# Nanobody mutations at the interface with glycine cleavage system H protein

The target is the glycine cleavage system H protein from Crossiella.

Target sequence: MAVKDLYQELADVPDKFDYTADHAWIEFGEDTVKLGLTAPASRCLGTVRYLSLPPRGARLEAGERCGLIASIRLCSDLFAPVSGEVVEVNTEVLDDPSLLLCSNDSDVSWLVKVRLTAWPEHVLTPEEYRECVGSAFPSHAKD

Starting nanobody, numbered sequentially: DVQLQASGGGSVQAGGSLRLSCVASQNILSFNYMGWYRQVPGSQRERVALIAGSLALYAGSVEGRFTISRDNAKNSIYLQMNNLKPEDSAVYYCRAQGEGSYWGQGTQVTVSS

The predicted pose of the binder on its target:
Amino acid sequence: MAVKDLYQELADVPDKFDYTADHAWIEFGEDTVKLGLTAPASRCLGTVRYLSLPPRGARLEAGERCGLIASIRLCSDLFAPVSGEVVEVNTEVLDDPSLLLCSNDSDVSWLVKVRLTAWPEHVLTPEEYRECVGSAFPSHAKD
Amino acid sequence: DVQLQASGGGSVQAGGSLRLSCVASQNILSFNYMGWYRQVPGSQRERVALIAGSLALYAGSVEGRFTISRDNAKNSIYLQMNNLKPEDSAVYYCRAQGEGSYWGQGTQVTVSS
Repeated sequence: MAVKDLYQELADVPDKFDYTADHAWIEFGEDTVKLGLTAPASRCLGTVRYLSLPPRGARLEAGERCGLIASIRLCSDLFAPVSGEVVEVNTEVLDDPSLLLCSNDSDVSWLVKVRLTAWPEHVLTPEEYRECVGSAFPSHAKD
Repeated sequence: DVQLQASGGGSVQAGGSLRLSCVASQNILSFNYMGWYRQVPGSQRERVALIAGSLALYAGSVEGRFTISRDNAKNSIYLQMNNLKPEDSAVYYCRAQGEGSYWGQGTQVTVSS
């Protein structure tokens, strides 16, 4: 793997997050986690037109549908990456989905904050997620 | 660079107890969380417990038997493992997550029936 390819993978999949196979990033705070959409997933969606998120107070169960995201290309269910209670929703992203272009800036592009009830067994490390994304979306096309 | 040193593994009969320790080379308050993972050869590494601020979480298979704790003055976290079962046999790894993802070297836990 060329050095350039390694830098692209690190930029797309920062080490500061945990991940899911459904293309969410997870960032731990003091009492809650922030959840957001990964850069590879945001790039696949393109221009997002609609975003429906679970409201404050909603109970999430990992792996169950909790929302909807629609772009000019496709409409997809959002699946809860973790189990817990939603304590905050990012209304700025709901009002302006273009903020998802800053997908790895967790202060800008976060979707919800959740107080966890359990540690999900199927959460991926950055290394595992890079392998998952690398298999599905090769970092570079060549001959 | 962040270094994590895990220790306290060993062999024990089922029903016994062990306490794992992990010492960080820097202030552990600088991390978003620390935790314990375990791995059996040929399997994916699995999460066991984590501690973040005042939050402690456990895998369902260990809840009620394992306790994670933190000593900020010693830059250490601990895993108290009680009522050990053969299924708990694994290499246990300490992890710190912050600006980067850091792993300690493993410590072997072996539980015989």

Every structure and binding outcome here comes from computation, and none from measurement.

## The edges of the binding loops

Q: Binder Leu29, in CDR1, has no steady contact with the target. What happens to binding with L29S?

A: Predicted binding stays put, and the starting design remains the incumbent, the best so far. Serine makes no lasting contact either, which probably explains the tolerance.

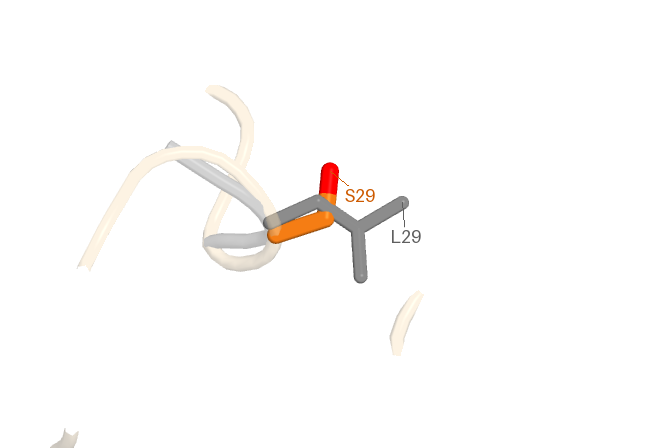
L29S, with the old side chain gray and the new one orange; target residues, blue in close-ups, are too distant to appear. Here and below, any dashes link polar atoms that lie close in one sampled model; the text goes by what most predictions agree on, which may be fewer bonds.

Q: Binder Ala59, in CDR2, also lacks a steady contact. Is A59K an upgrade or a downgrade?

A: A predicted downgrade, so it is dropped. The variant has no reliable bound arrangement, and the contacts do not explain why.

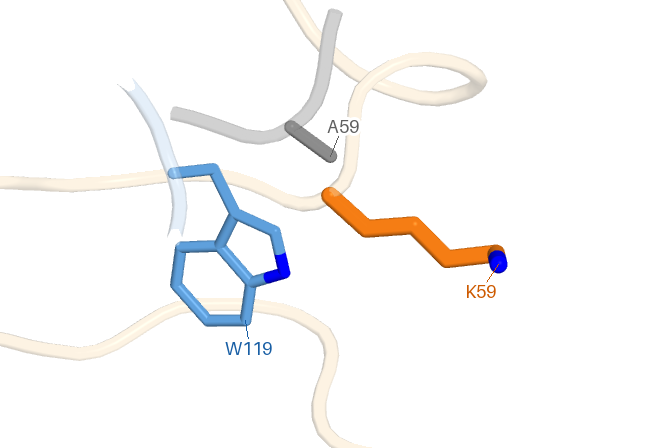
A59K beside target Trp119.

Q: Binder Gly100, in CDR3, grazes target Asp15. Does G100Y cost anything?

A: No, modelled binding holds, and the incumbent stays. Tyrosine also only brushes Asp15, so its ring seems to add little. Binder Gln97 loses its hydrogen bond to the backbone of target Phe17.

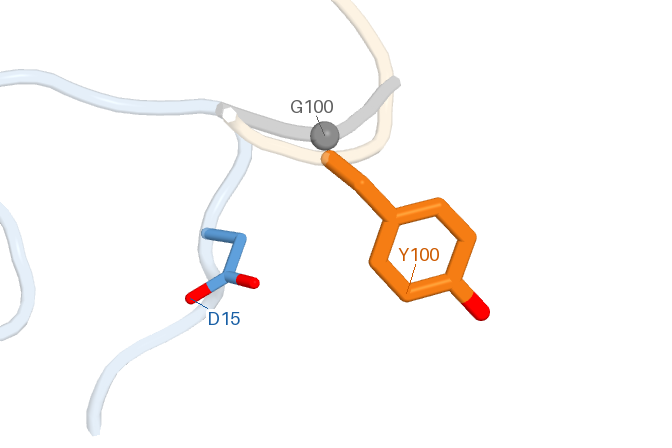
G100Y near target Asp15.

## Around target Asp18 and Trp119

Q: Binder Gly53 skims target Glu30, binder Leu57 rests against target Leu116, Ala118 and Trp119, and binder Arg95 forms a salt bridge with target Asp18. G53Y, L57F and R95K together: good idea or bad?

A: Bad, as predicted binding drops sharply and no dependable complex emerges. The rings may crowd CDR2, or the shorter lysine may pair poorly with Asp18, but no single mutation can be blamed.

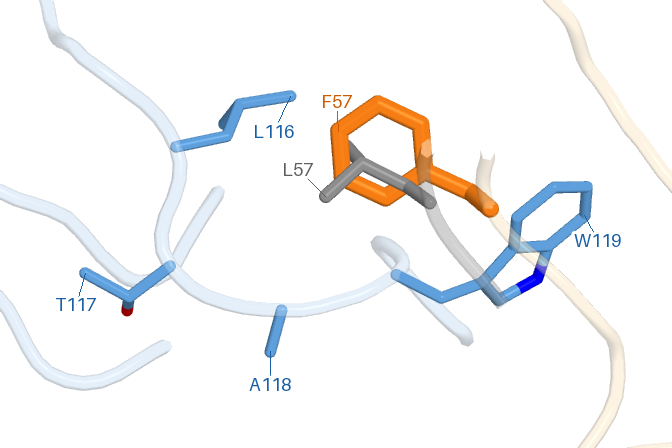
L57F with target Leu116, Thr117, Ala118 and Trp119.

Q: Binder Leu57 occupies that same patch, while in CDR3 Gln97 hydrogen-bonds to the target backbone at Asp15, Lys16 and Phe17, and Ser101 grazes Asp15. Do L57M, Q97L and S101D give the target a stronger partner?

A: Yes, a stronger predicted partner, which becomes the incumbent. Met57 keeps leucine's contacts, Leu97 trades the hydrogen bonds for packing against Lys16 and Phe17, and Asp101 reaches target Pro126. Binder Arg47, in the framework, leaves target Val123 to touch Glu121 and hydrogen-bond to the Pro120 backbone. Better nonpolar packing may help, though the credit cannot be divided.

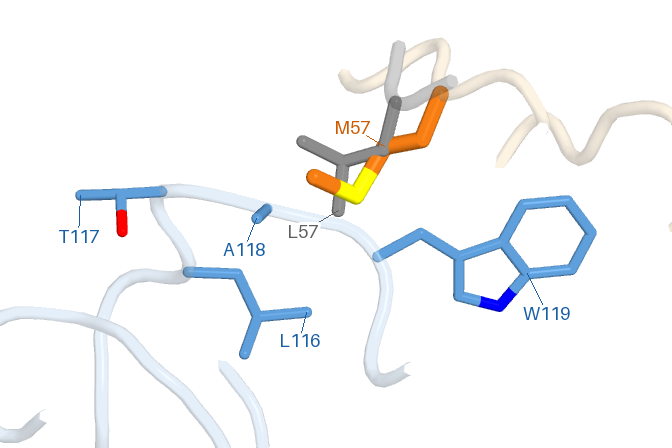
L57M with target Leu116, Thr117, Ala118 and Trp119.

Q: Binder Tyr33, in CDR1, hydrogen-bonds to target Asp18 and lies against both it and Phe28. What happens with Y33S?

A: Computed binding increases, and the mutation is kept. Ser33 retains only the Phe28 contact. A small side chain may let the surfaces fit together more easily, outweighing the lost hydrogen bond.

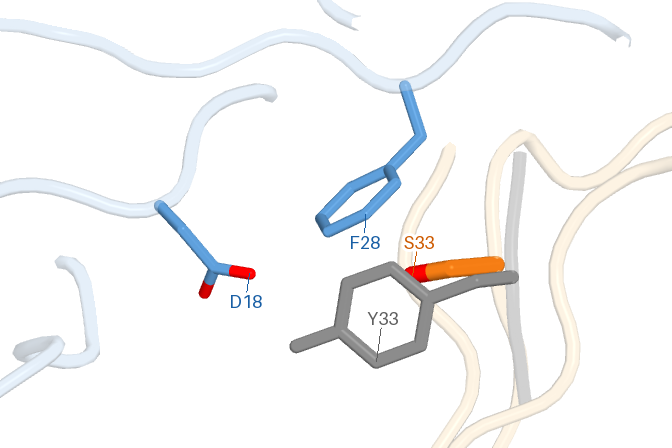
Y33S with target Asp18 and Phe28.

Q: Binder Tyr58, in CDR2, scarcely reaches target Trp119. Is Y58R an upgrade or a downgrade?

A: A predicted upgrade, and the new incumbent. Arg58 is just as peripheral, but other contacts shift. Binder Leu50 now meets target Pro120, and binder Ala59 meets Trp119. Binder Arg47 gives up its Pro120 hydrogen bond and regains the salt bridge to target Asp18 that it has in the starting design. The benefit therefore looks indirect.

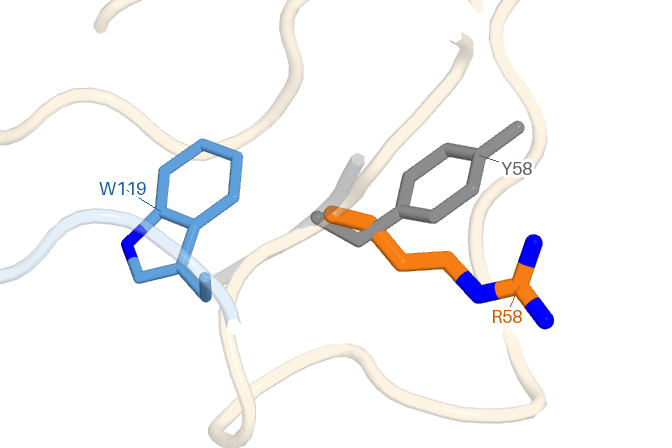
Y58R beside target Trp119.

Q: With binder Ala59 now resting on target Trp119, does A59K cost anything?

A: No, it gains predicted binding and is carried forward. Lys59 stays against Trp119, perhaps laying its long hydrocarbon stem along the ring. The same mutation hurts the starting design, so its value seems to depend on the surrounding residues bringing it within reach.

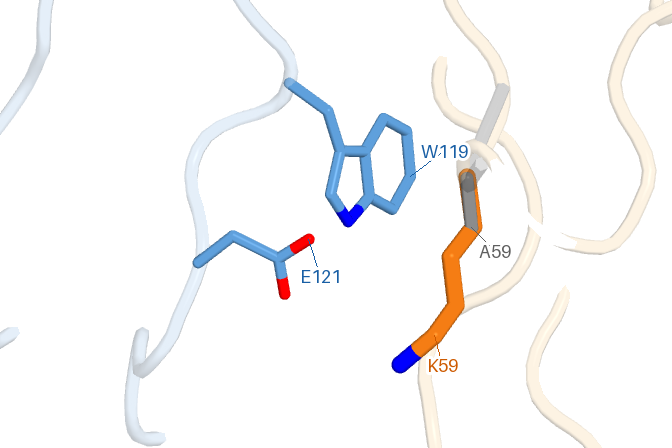
A59K with target Trp119 and Glu121.

## The contact faces of CDR2 and CDR3

Q: Binder Arg95, in CDR3, pairs with the negative charge of target Asp18. R95Y: good idea or bad?

A: Bad; expected binding falls steeply, so arginine stays. The variant cannot be placed reliably on the target. Neutral tyrosine cannot form the salt bridge, which suggests that this pairing is an anchor.

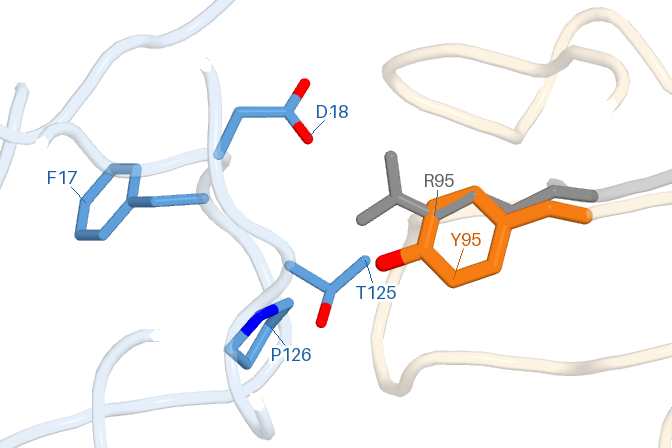
R95Y with target Phe17, Asp18, Thr125 and Pro126.

Q: Binder Ala52, in CDR2, sits against target Phe28. Does A52Q make a stronger partner than the incumbent?

A: No, a much weaker one in the prediction. Gln52 touches target Phe28 and Gly29 and hydrogen-bonds to the Gly29 and Thr32 backbone, while binder Asn32 and Leu97 gain packing against Phe28. However, Asn32 loses its hydrogen bond to the Phe28 backbone, and binder Ser54 loses backbone hydrogen bonds with target Glu30. The larger side chain probably disrupts a close fit that is worth more than the added contacts.

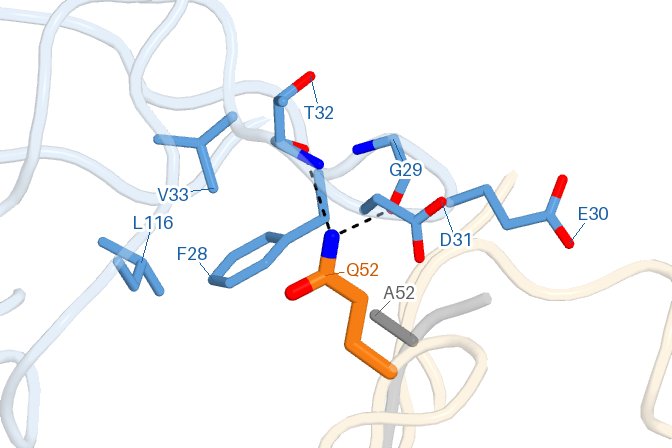
A52Q with the target stretch from Phe28 to Val33, and Leu116.

Q: Binder Asp101 shares a backbone hydrogen bond with target Asp15 and nestles against it and Pro126. What happens with D101W?

A: Predicted binding decreases greatly, with no convincing complex, and aspartate stays. Tryptophan may be too bulky to let the backbones meet.

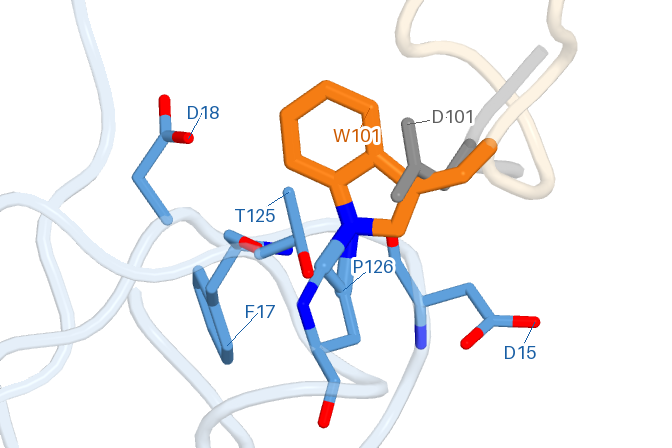
D101W with target Asp15, Phe17, Asp18, Thr125 and Pro126.

Q: Binder Leu50 contacts target Phe28, Trp119 and Pro120; binder Met57 covers target Leu116, Ala118, Trp119 and Pro120; and binder Asp101 holds target Asp15 and Pro126. Is combining L50P, M57Q and D101P an upgrade or a downgrade?

A: A large predicted downgrade, without a trustworthy binding geometry. Proline restricts the backbone and removes its hydrogen-bond donor, while glutamine brings polarity to a nonpolar patch. Any of these could contribute.

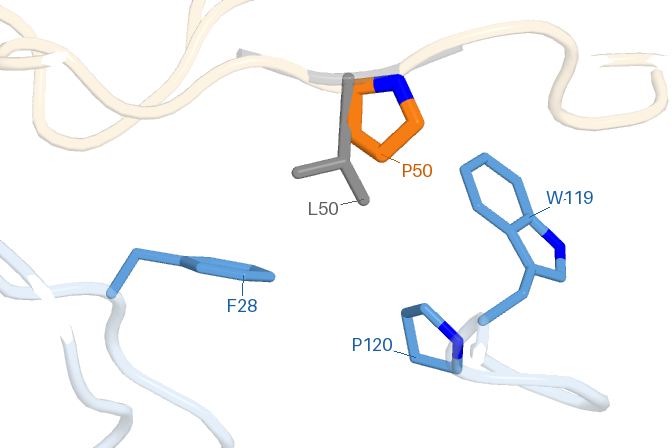
L50P, laid onto the earlier design's pose, with target Phe28, Trp119 and Pro120.

Q: Binder Met57 spans that patch around target Trp119. Does M57T alone cost anything?

A: Yes, much of the computed binding is lost, along with any clear placement, so methionine stays. Short, branched and polar, threonine probably cannot cover the surface as leucine or methionine does.

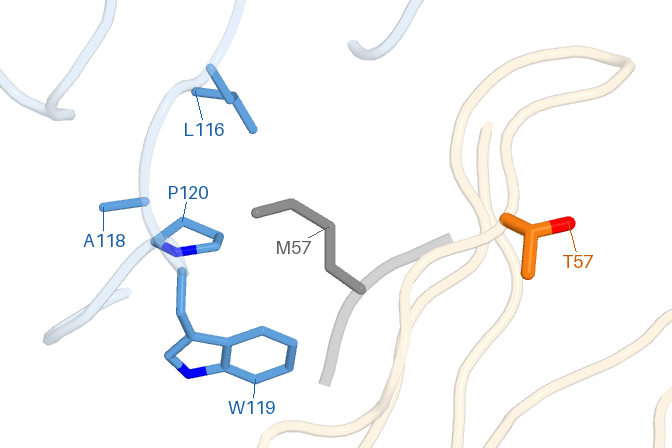
M57T, laid onto the earlier design's pose, with target Leu116, Ala118, Trp119 and Pro120.

## The rim and CDR1

Q: Binder Gly100 still only brushes target Asp15. G100P: good idea or bad?

A: Bad; modelled binding plunges and the docking becomes uncertain. Since tyrosine is tolerated here in the starting design, the likely problem is proline's constraint on the loop rather than its size.

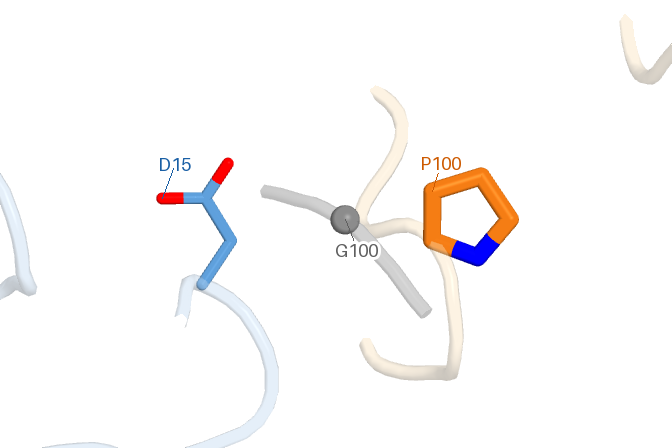
G100P near target Asp15.

Q: Binder Arg58 makes only glancing contact with target Trp119. Does R58V give the target a stronger partner?

A: No, a roughly equivalent one by prediction, so the incumbent stands. Valine also skims Trp119, and binder Met57 loses contact with target Leu116 and Pro120. This suggests that Y58R helps by removing tyrosine more than by adding charge.

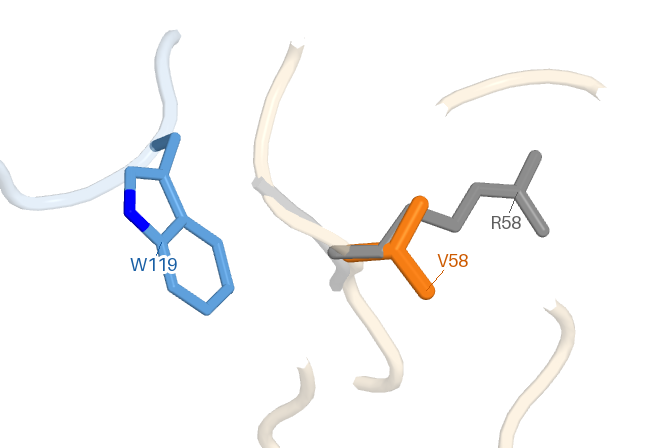
R58V beside target Trp119.

Q: Binder Ser33 lies against target Phe28. What happens if S33Y restores the original residue?

A: Predicted binding decreases, and serine stays. Tyrosine touches Phe28 without recovering its hydrogen bond to target Asp18. Binder Arg47 gains a hydrogen bond to the target's Pro120 backbone, but binder Leu55 loses Phe28, consistent with the ring disturbing nearby packing.

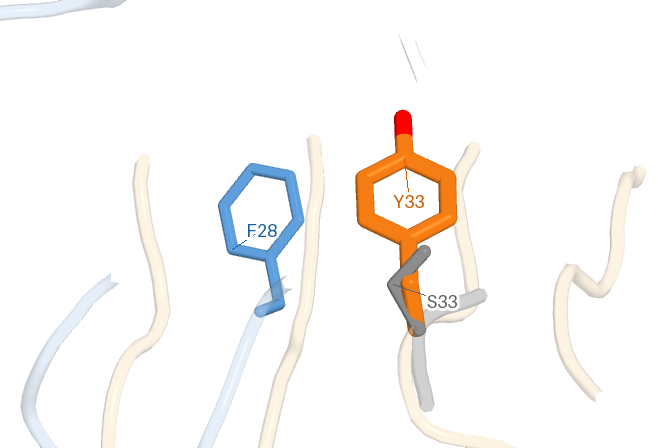
S33Y beside target Phe28.

Q: Binder Gly98, in CDR3, lightly touches target Asp15 and Lys16. Is G98S an upgrade or a downgrade?

A: Neither; it is a predicted sideways move and is not adopted. Serine stays on the fringe of the same residues, apparently finding nothing new to hold.

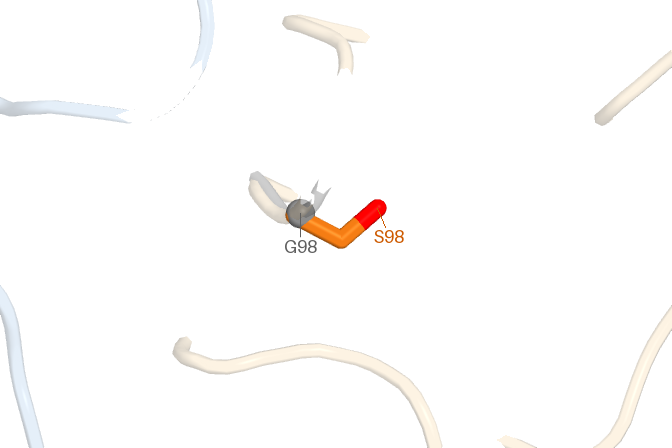
G98S, with no target residue near enough to be drawn.

Q: Binder Ser33 meets target Phe28, binder Gly53 grazes target Gly29 and Glu30, and binder Asp101 engages target Asp15 and Pro126. Do S33R, G53D and D101S together cost anything?

A: Yes, predicted binding suffers heavily, leaving no credible complex. Arginine may crowd Phe28, aspartate may repel Glu30, and serine may lose Pro126, but this variant cannot separate those effects.

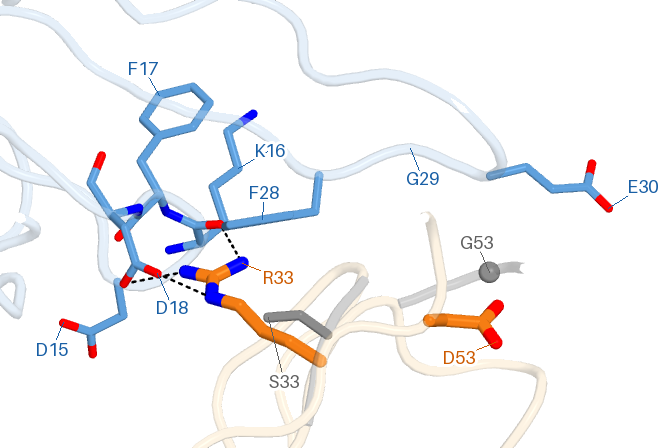
S33R and G53D with target Asp15 to Asp18 and Phe28 to Glu30.

## The whole interface

The best design carries Y33S, L57M, Y58R, A59K, Q97L and S101D. It is predicted to bind far better than the start, with a confidently modelled interface.

Final sequence: DVQLQASGGGSVQAGGSLRLSCVASQNILSFNSMGWYRQVPGSQRERVALIAGSLAMRKGSVEGRFTISRDNAKNSIYLQMNNLKPEDSAVYYCRALGEGDYWGQGTQVTVSS

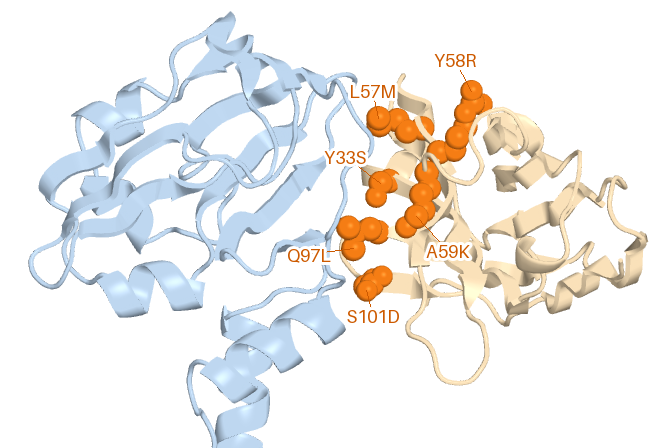
The final complex, with the target pale blue, the binder pale orange and the side chains that differ from the start as orange spheres.

The predictions favor nonpolar cover for the patch around target Trp119, supplied by binder Leu50, Met57 and, in this setting, probably the stem of Lys59. They favor positive charge at target Asp18, from binder Arg47 and Arg95. Against target Phe28 they prefer small side chains at binder positions 33 and 52, alongside packing by Leu55 and hydrogen bonds from Asn32 and Ser54 to the target backbone. In CDR3, Leu97 lies on target Lys16 and Phe17, and binder Asp101 fits against target Asp15 and Pro126, though neither mutation's benefit is isolated.

The changes to avoid, by these predictions, are bulk at binder positions 33, 52 and 101, a short polar residue at 57, loss of arginine at 95, and proline at 100.